# Design review: a minibinder for Vibrio vulnificus ParA

The target is the chromosome partitioning protein ParA from Vibrio vulnificus.

Target sequence: MSQNNSSLIGEFSSLDSRIAETEENIRRLNVTLTKTYFHPQYLEHCRGYLAHYETVLEELKSLKKAKDKSKM

Starting binder: SKEEREEREQEVKNAISEIRKSPENLEEVKEQVKFMEELLESAEKQPKEDEKNKEFIKELKKYIKAYKKVIKEFES

This is the structural model for those sequences.
Amino acid sequence: MSQNNSSLIGEFSSLDSRIAETEENIRRLNVTLTKTYFHPQYLEHCRGYLAHYETVLEELKSLKKAKDKSKM
Amino acid sequence: SKEEREEREQEVKNAISEIRKSPENLEEVKEQVKFMEELLESAEKQPKEDEKNKEFIKELKKYIKAYKKVIKEFES
């Protein structure tokens, strides 16, 4: 519910924002892939970009875990 | 490439034909273009150094343009 709390300024806010944007890209791509009427070539491209964003998300989450661990 | 452009143009013609047979497909095309535009906005926020993302933006713009032609066919 409070995932859009962007009042924080700094690297934490920036990293959380990038994770949220990447998750939104993934969500939109997954919805797009359920639409098969008009876009066989487009859907192939979308699968490639989905894999790319999933890799980016994994890297961002690893950075966040490392950052959170260093605060302990 | 010319082959990719020709395929997109054929997809536009096919989509127009399908909407003439089943007008409810126009709403799905409009919804898909909206998804493409929102995805483009998100993609443009990614780092400029991401070369694969730059390719995605270029391709997405081509598909948006193509499917807006489909919608335009039925606006008048």

All structures and interface effects described here are computed predictions, not measurements.

## Round 1: p.Glu7His

Binder Glu7, on helix 1, only grazes target Gln41. With histidine there, predicted binding is reduced. The variant cannot be placed reliably on the target, and so light an original contact does not explain the loss.

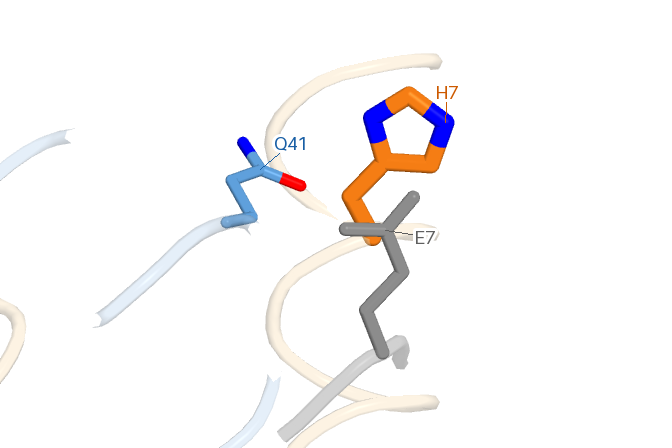
The p.Glu7His site beside target Gln41, with the old side chain gray, the new one orange and target residues blue. Here and below, any dashes link polar atoms that lie close in one sampled model; the text follows the consensus of the predictions, so the two can differ.

## Round 2: p.Glu38Arg

On helix 2, binder Glu38 rests against target Arg28 and forms a salt bridge with it. Reversing the charge brings a predicted loss. No dependable binding arrangement emerges, plausibly because two arginines repel where opposite charges attracted.

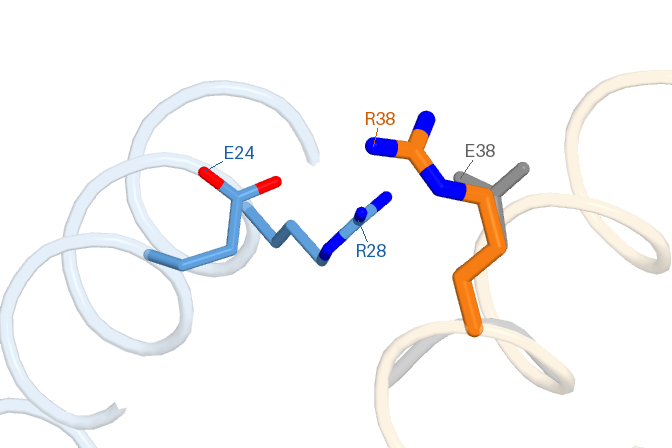
The p.Glu38Arg variant laid onto the template's pose, with target Glu24 and Arg28.

## Round 3: p.Phe35Met

Binder Phe35, on helix 2, lies against target Val31. Methionine improves predicted binding, and this variant replaces the starting design as the template.

Met35 keeps the Val31 contact and also reaches target Thr32 and Lys35. A flexible nonpolar chain may follow this surface better than a rigid ring. Elsewhere, binder Asn53 gains packing against target Tyr53, while binder Glu28 loses its hydrogen bond to target Tyr37.

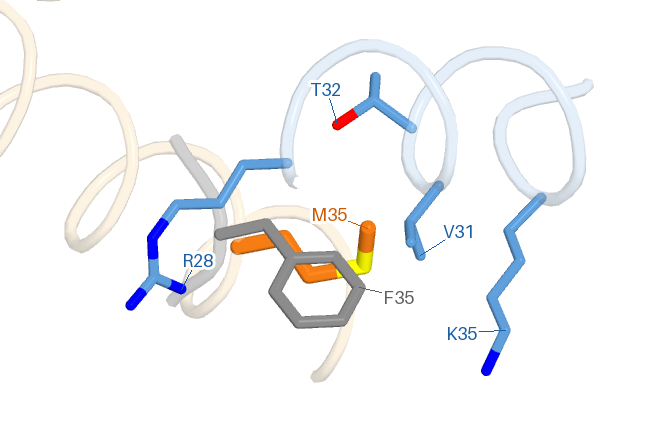
The p.Phe35Met site with target Arg28, Val31, Thr32 and Lys35.

## Round 4: p.Lys52Glu

Binder Lys52, on helix 3, leans on target Tyr49 and His52. The change to glutamate is a predicted loss.

Glu52 touches and hydrogen-bonds to His52 but leaves Tyr49, and binder Pro47 loses contact with target Arg18. Lysine's longer hydrocarbon stem probably spans the two rings better.

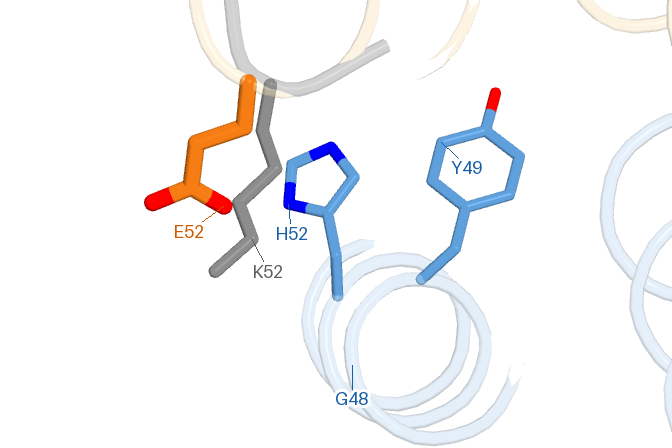
The p.Lys52Glu site with target Gly48, Tyr49 and His52.

## Round 5: p.Phe56Tyr

This substitution adds a hydroxyl to binder Phe56, which sits on helix 3 against target Tyr49 and Tyr53. Predicted binding is reduced.

Tyr56 contacts target Gly48, Tyr49 and His52, with hydrogen bonds involving backbone atoms to the first two, and binder Tyr63 picks up target His45. The contact with Tyr53 disappears, however, suggesting that accommodating the hydroxyl draws the ring out of a more valuable aromatic seat.

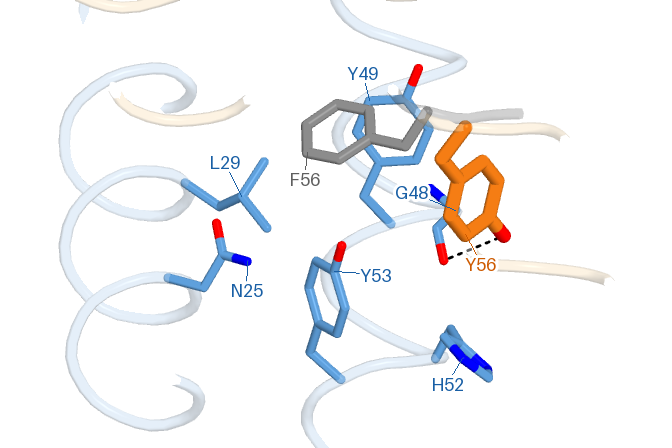
The p.Phe56Tyr site among target residues including Gly48, Tyr49, His52 and Tyr53.

## Round 6: p.Glu18Lys

Binder Glu18, on helix 1, has no persistent contact with the target. Lysine yields a predicted gain and enters the template. It makes no persistent contact either, so direct interactions do not explain the result.

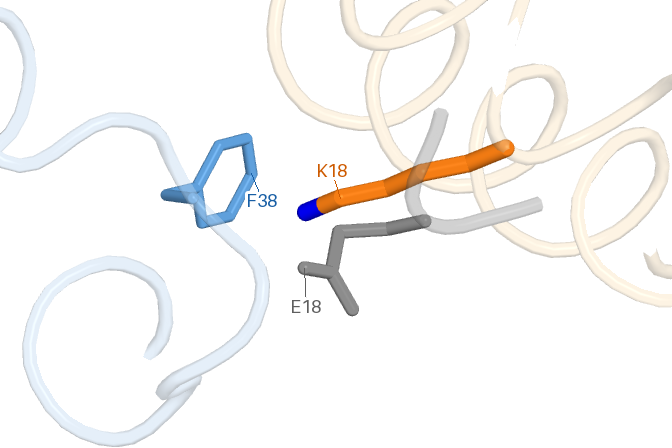
The p.Glu18Lys site with target Phe38.

## Round 7: p.Gln46Ser, p.Asn53Asp and p.Tyr63Leu

Binder loop residue Gln46 hydrogen-bonds to target Arg18 and Thr22 and touches target Tyr53. On binder helix 3, Asn53 packs and hydrogen-bonds with that same tyrosine, while Tyr63 meets target Tyr42. Together the three substitutions cause a large predicted loss.

The variant has no reliable placement on the target. Shortening a polar chain, adding a charge and removing a ring could each do harm, and their effects cannot be separated.

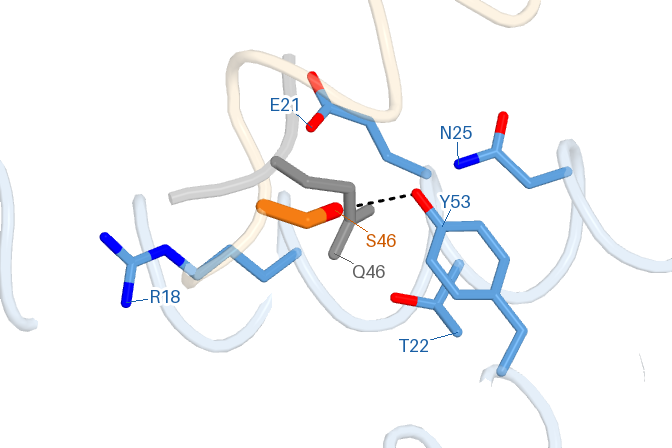
The p.Gln46Ser site with target Arg18, Glu21, Thr22, Asn25 and Tyr53.

## Round 8: p.Arg8Thr, p.Met36Ile and p.Glu59Asn

Binder Arg8 on helix 1 brushes target Gln41, and binder Met36 on helix 2 contacts target Phe38 and Tyr42. Binder Glu59 on helix 3 hydrogen-bonds to target His45 and Tyr49, also resting against the histidine. The combination reduces predicted binding.

Thr8 has no lasting contact, Ile36 retains both aromatic partners, and Asn59 keeps only the Tyr49 bond. Binder Met35 also parts from target Thr32. Losing His45 may matter, but no single substitution can be blamed.

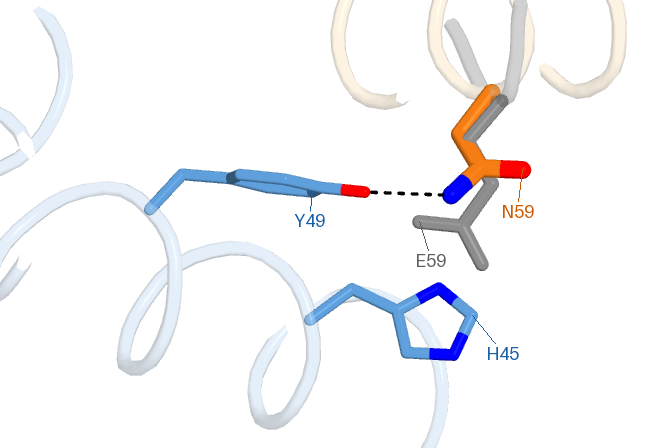
The p.Glu59Asn site with target His45 and Tyr49.

## Round 9: p.Phe56Gln

Binder Phe56, still against target Tyr49 and Tyr53, now becomes glutamine. The result is a predicted loss.

Gln56 touches both tyrosines and adds a hydrogen bond to Tyr53. Taken with round 5, this suggests that the site prefers a nonpolar ring to extra hydrogen bonding.

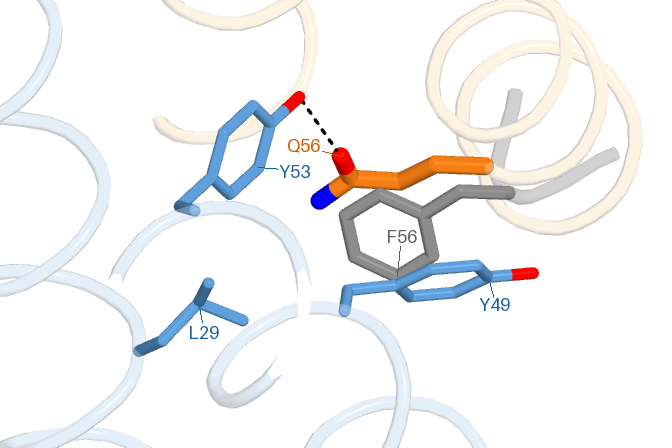
The p.Phe56Gln site with target Leu29, Tyr49 and Tyr53.

## Round 10: p.Glu49His

Binder Glu49 lies in the loop between helices 2 and 3, without a consistent target partner. Histidine leaves predicted binding essentially unchanged and is not kept. It finds no partner either, which fits a tolerant position.

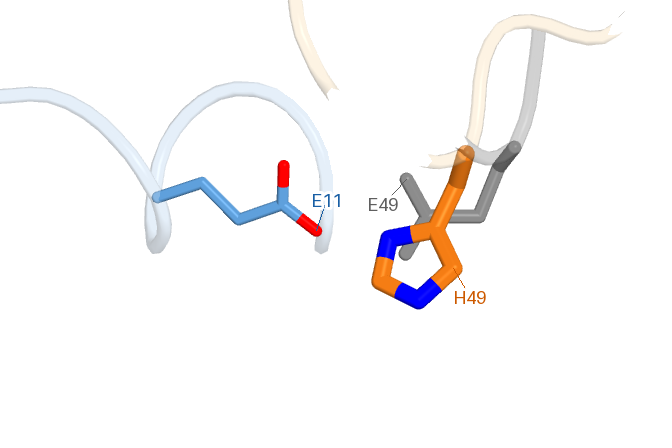
The p.Glu49His site with target Glu11.

## Round 11: p.Glu44Lys, p.Tyr67Gln and p.Ser76Asn

Binder Glu44 on helix 2 and the terminal Ser76 make no sustained contact, while binder Tyr67 on helix 3 skims target His39. Predicted binding is improved, and all three substitutions join the template.

Gln67 packs against His39 and hydrogen-bonds to it, whereas Lys44 and Asn76 remain unengaged. Binder Lys18, Asn25 and Val29 gain contacts with target Phe38. In exchange, binder Glu28 loses target Tyr37, and binder Met35 loses target Thr32 and Phe38. A closer fit around this target loop may explain the gain, although no substitution is tested alone.

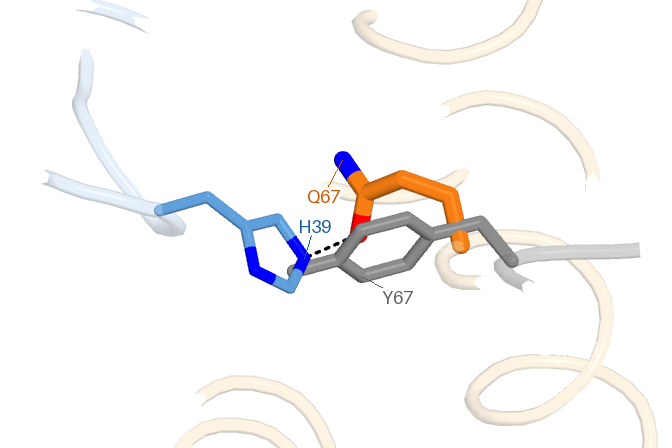
The p.Tyr67Gln site with target His39.

## Round 12: p.Arg8Val, p.Asn53Ser and p.Leu60Ala

Binder Arg8 lightly touches target Gln41, binder Asn53 hydrogen-bonds to target Tyr53, and binder Leu60 on helix 3 lies against target Tyr42. This set produces a predicted loss.

Val8 has no regular contact, Ser53 bonds and packs with target Tyr49 instead, and Ala60 scarcely reaches Tyr42. Several other contacts rearrange, with binder Gln46 trading its hydrogen bond to target Thr22 for one to Tyr53. Thinner packing at Tyr42 is one possible cause among these changes.

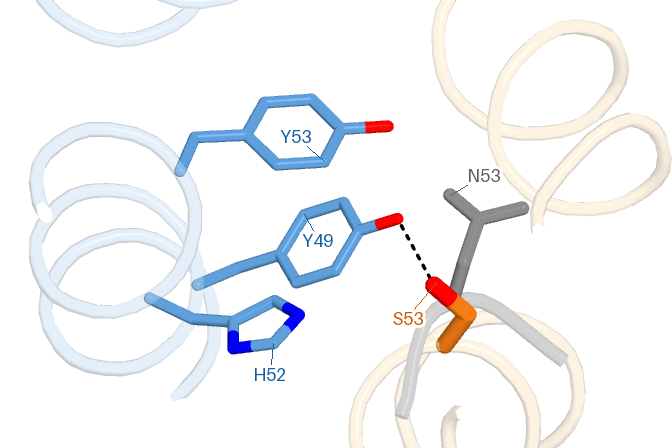
The p.Asn53Ser site with target Tyr49, His52 and Tyr53.

## Round 13: p.Glu49Asn

In the current template, binder Glu49 touches target Ser7. Predicted binding holds about level with asparagine, so the template stands. The Ser7 contact goes, as does the hydrogen bond from binder Gln67 to target His39, suggesting that neither is decisive.

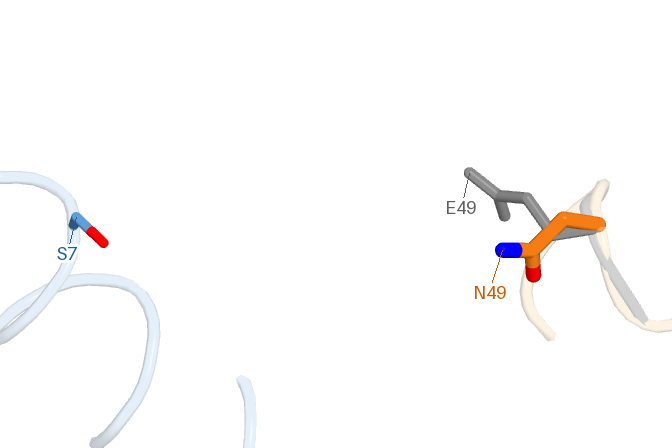
The p.Glu49Asn site with target Ser7.

## Round 14: p.Glu4Asp

Binder Glu4, early in helix 1, rests on target Gln41. Shortening it to aspartate makes little difference to predicted binding, and glutamate stays.

Asp4 hydrogen-bonds to Gln41. Binder Glu59 gains bonds to target His45 and Tyr49 while binder Tyr63 loses its bond to His45, apparently an even exchange.

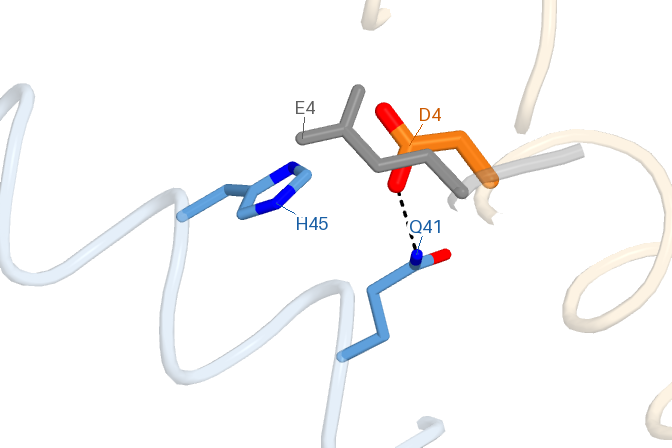
The p.Glu4Asp site with target Gln41 and His45.

## Round 15: p.Ala43Leu

Binder Ala43, on helix 2, only just reaches target Asn25 and Tyr53. With leucine, predicted binding is effectively unchanged, and the template keeps alanine.

Leu43 packs against both residues, and binder Phe56 gains contact with target Leu29. There seems to be room for bulk here, but filling it earns nothing evident.

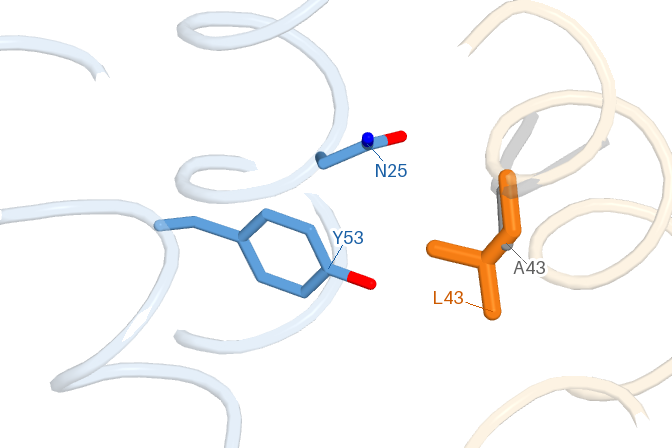
The p.Ala43Leu site with target Asn25 and Tyr53.

## Round 16: p.Leu60Lys

Binder Leu60 presents a nonpolar surface to target Tyr42. Lysine sharply reduces predicted binding.

Lys60 hydrogen-bonds to Tyr42, but the binder shifts on the target. Binder Glu11 loses its bond to target His39, and binder Lys18 and Asn25 leave target Phe38. A charge in this packing site probably unsettles the wider fit, in keeping with the possible cost of alanine in round 12.

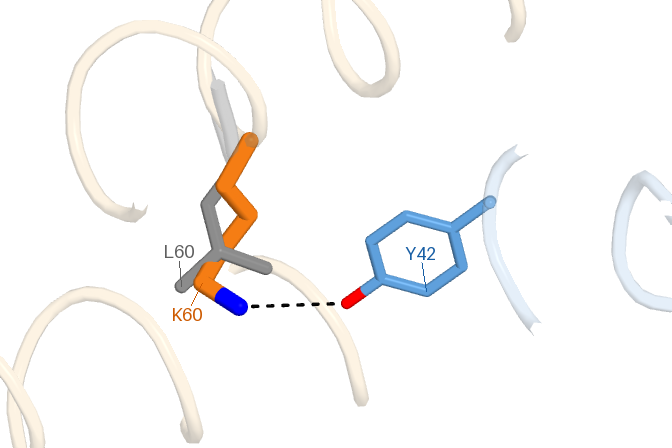
The p.Leu60Lys site with target Tyr42.

## Round 17: p.Asp50Tyr

Binder loop residue Asp50 hydrogen-bonds to target His52. A large predicted loss follows its replacement by tyrosine.

Tyr50 lies against His52 without that bond. Farther away, binder Gln32 loses its bond to the backbone of target Thr36, and binder Tyr63 loses both bonding and packing with target Gln41. The small acidic residue may help align the whole binder.

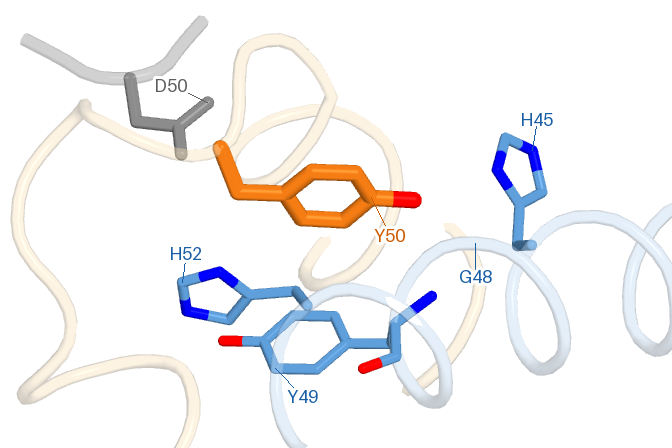
The p.Asp50Tyr site, with the old binder laid onto the new pose beside target His45, Gly48, Tyr49 and His52.

## The final design and what the target favors

The best design is the round 11 template, carrying p.Glu18Lys, p.Phe35Met, p.Glu44Lys, p.Tyr67Gln and p.Ser76Asn. Its predicted binding is greatly improved over the start, and its interface is modelled with confidence.

Final binder: SKEEREEREQEVKNAISKIRKSPENLEEVKEQVKMMEELLESAKKQPKEDEKNKEFIKELKKYIKAQKKVIKEFEN

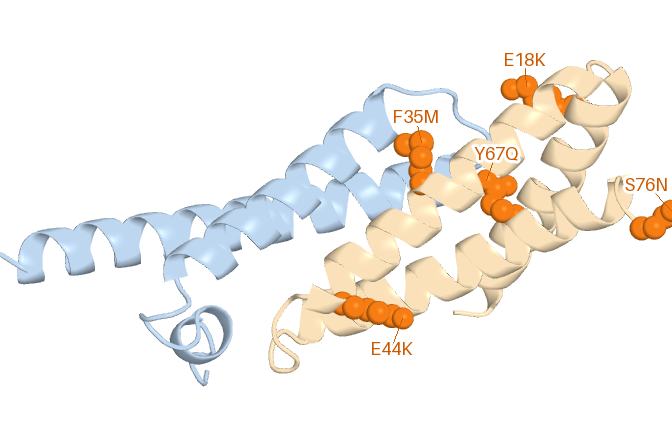
The final complex, with the target pale blue, the binder pale orange and side chains that differ from the start as orange spheres.

The predictions favor nonpolar side chains against the target's tyrosines: binder Phe56 at Tyr49 and Tyr53, and binder Leu60 at Tyr42. They also prefer flexible methionine to phenylalanine at binder position 35, beside target Val31 and Lys35.

Around this packing, they favor binder Glu38 opposite target Arg28, binder Asp50 bonded to target His52, and binder Lys52 across target Tyr49 and His52. Binder Glu7 and Lys18 are preferred for less clear reasons, though they end up contacting target Gln41 and Phe38, respectively. Support for the binder's amides at 46, 53 and 67 and its ring at 63 comes only from combined substitutions.

Binder positions 4, 43 and 49 tolerate the replacements tried. The predictions argue against reversing the binder's charges at 38 or 52, adding polarity at 56, introducing a charge at 60 or placing a bulky ring at 50. A new hydrogen bond is not enough to favor a substitution that disturbs established packing.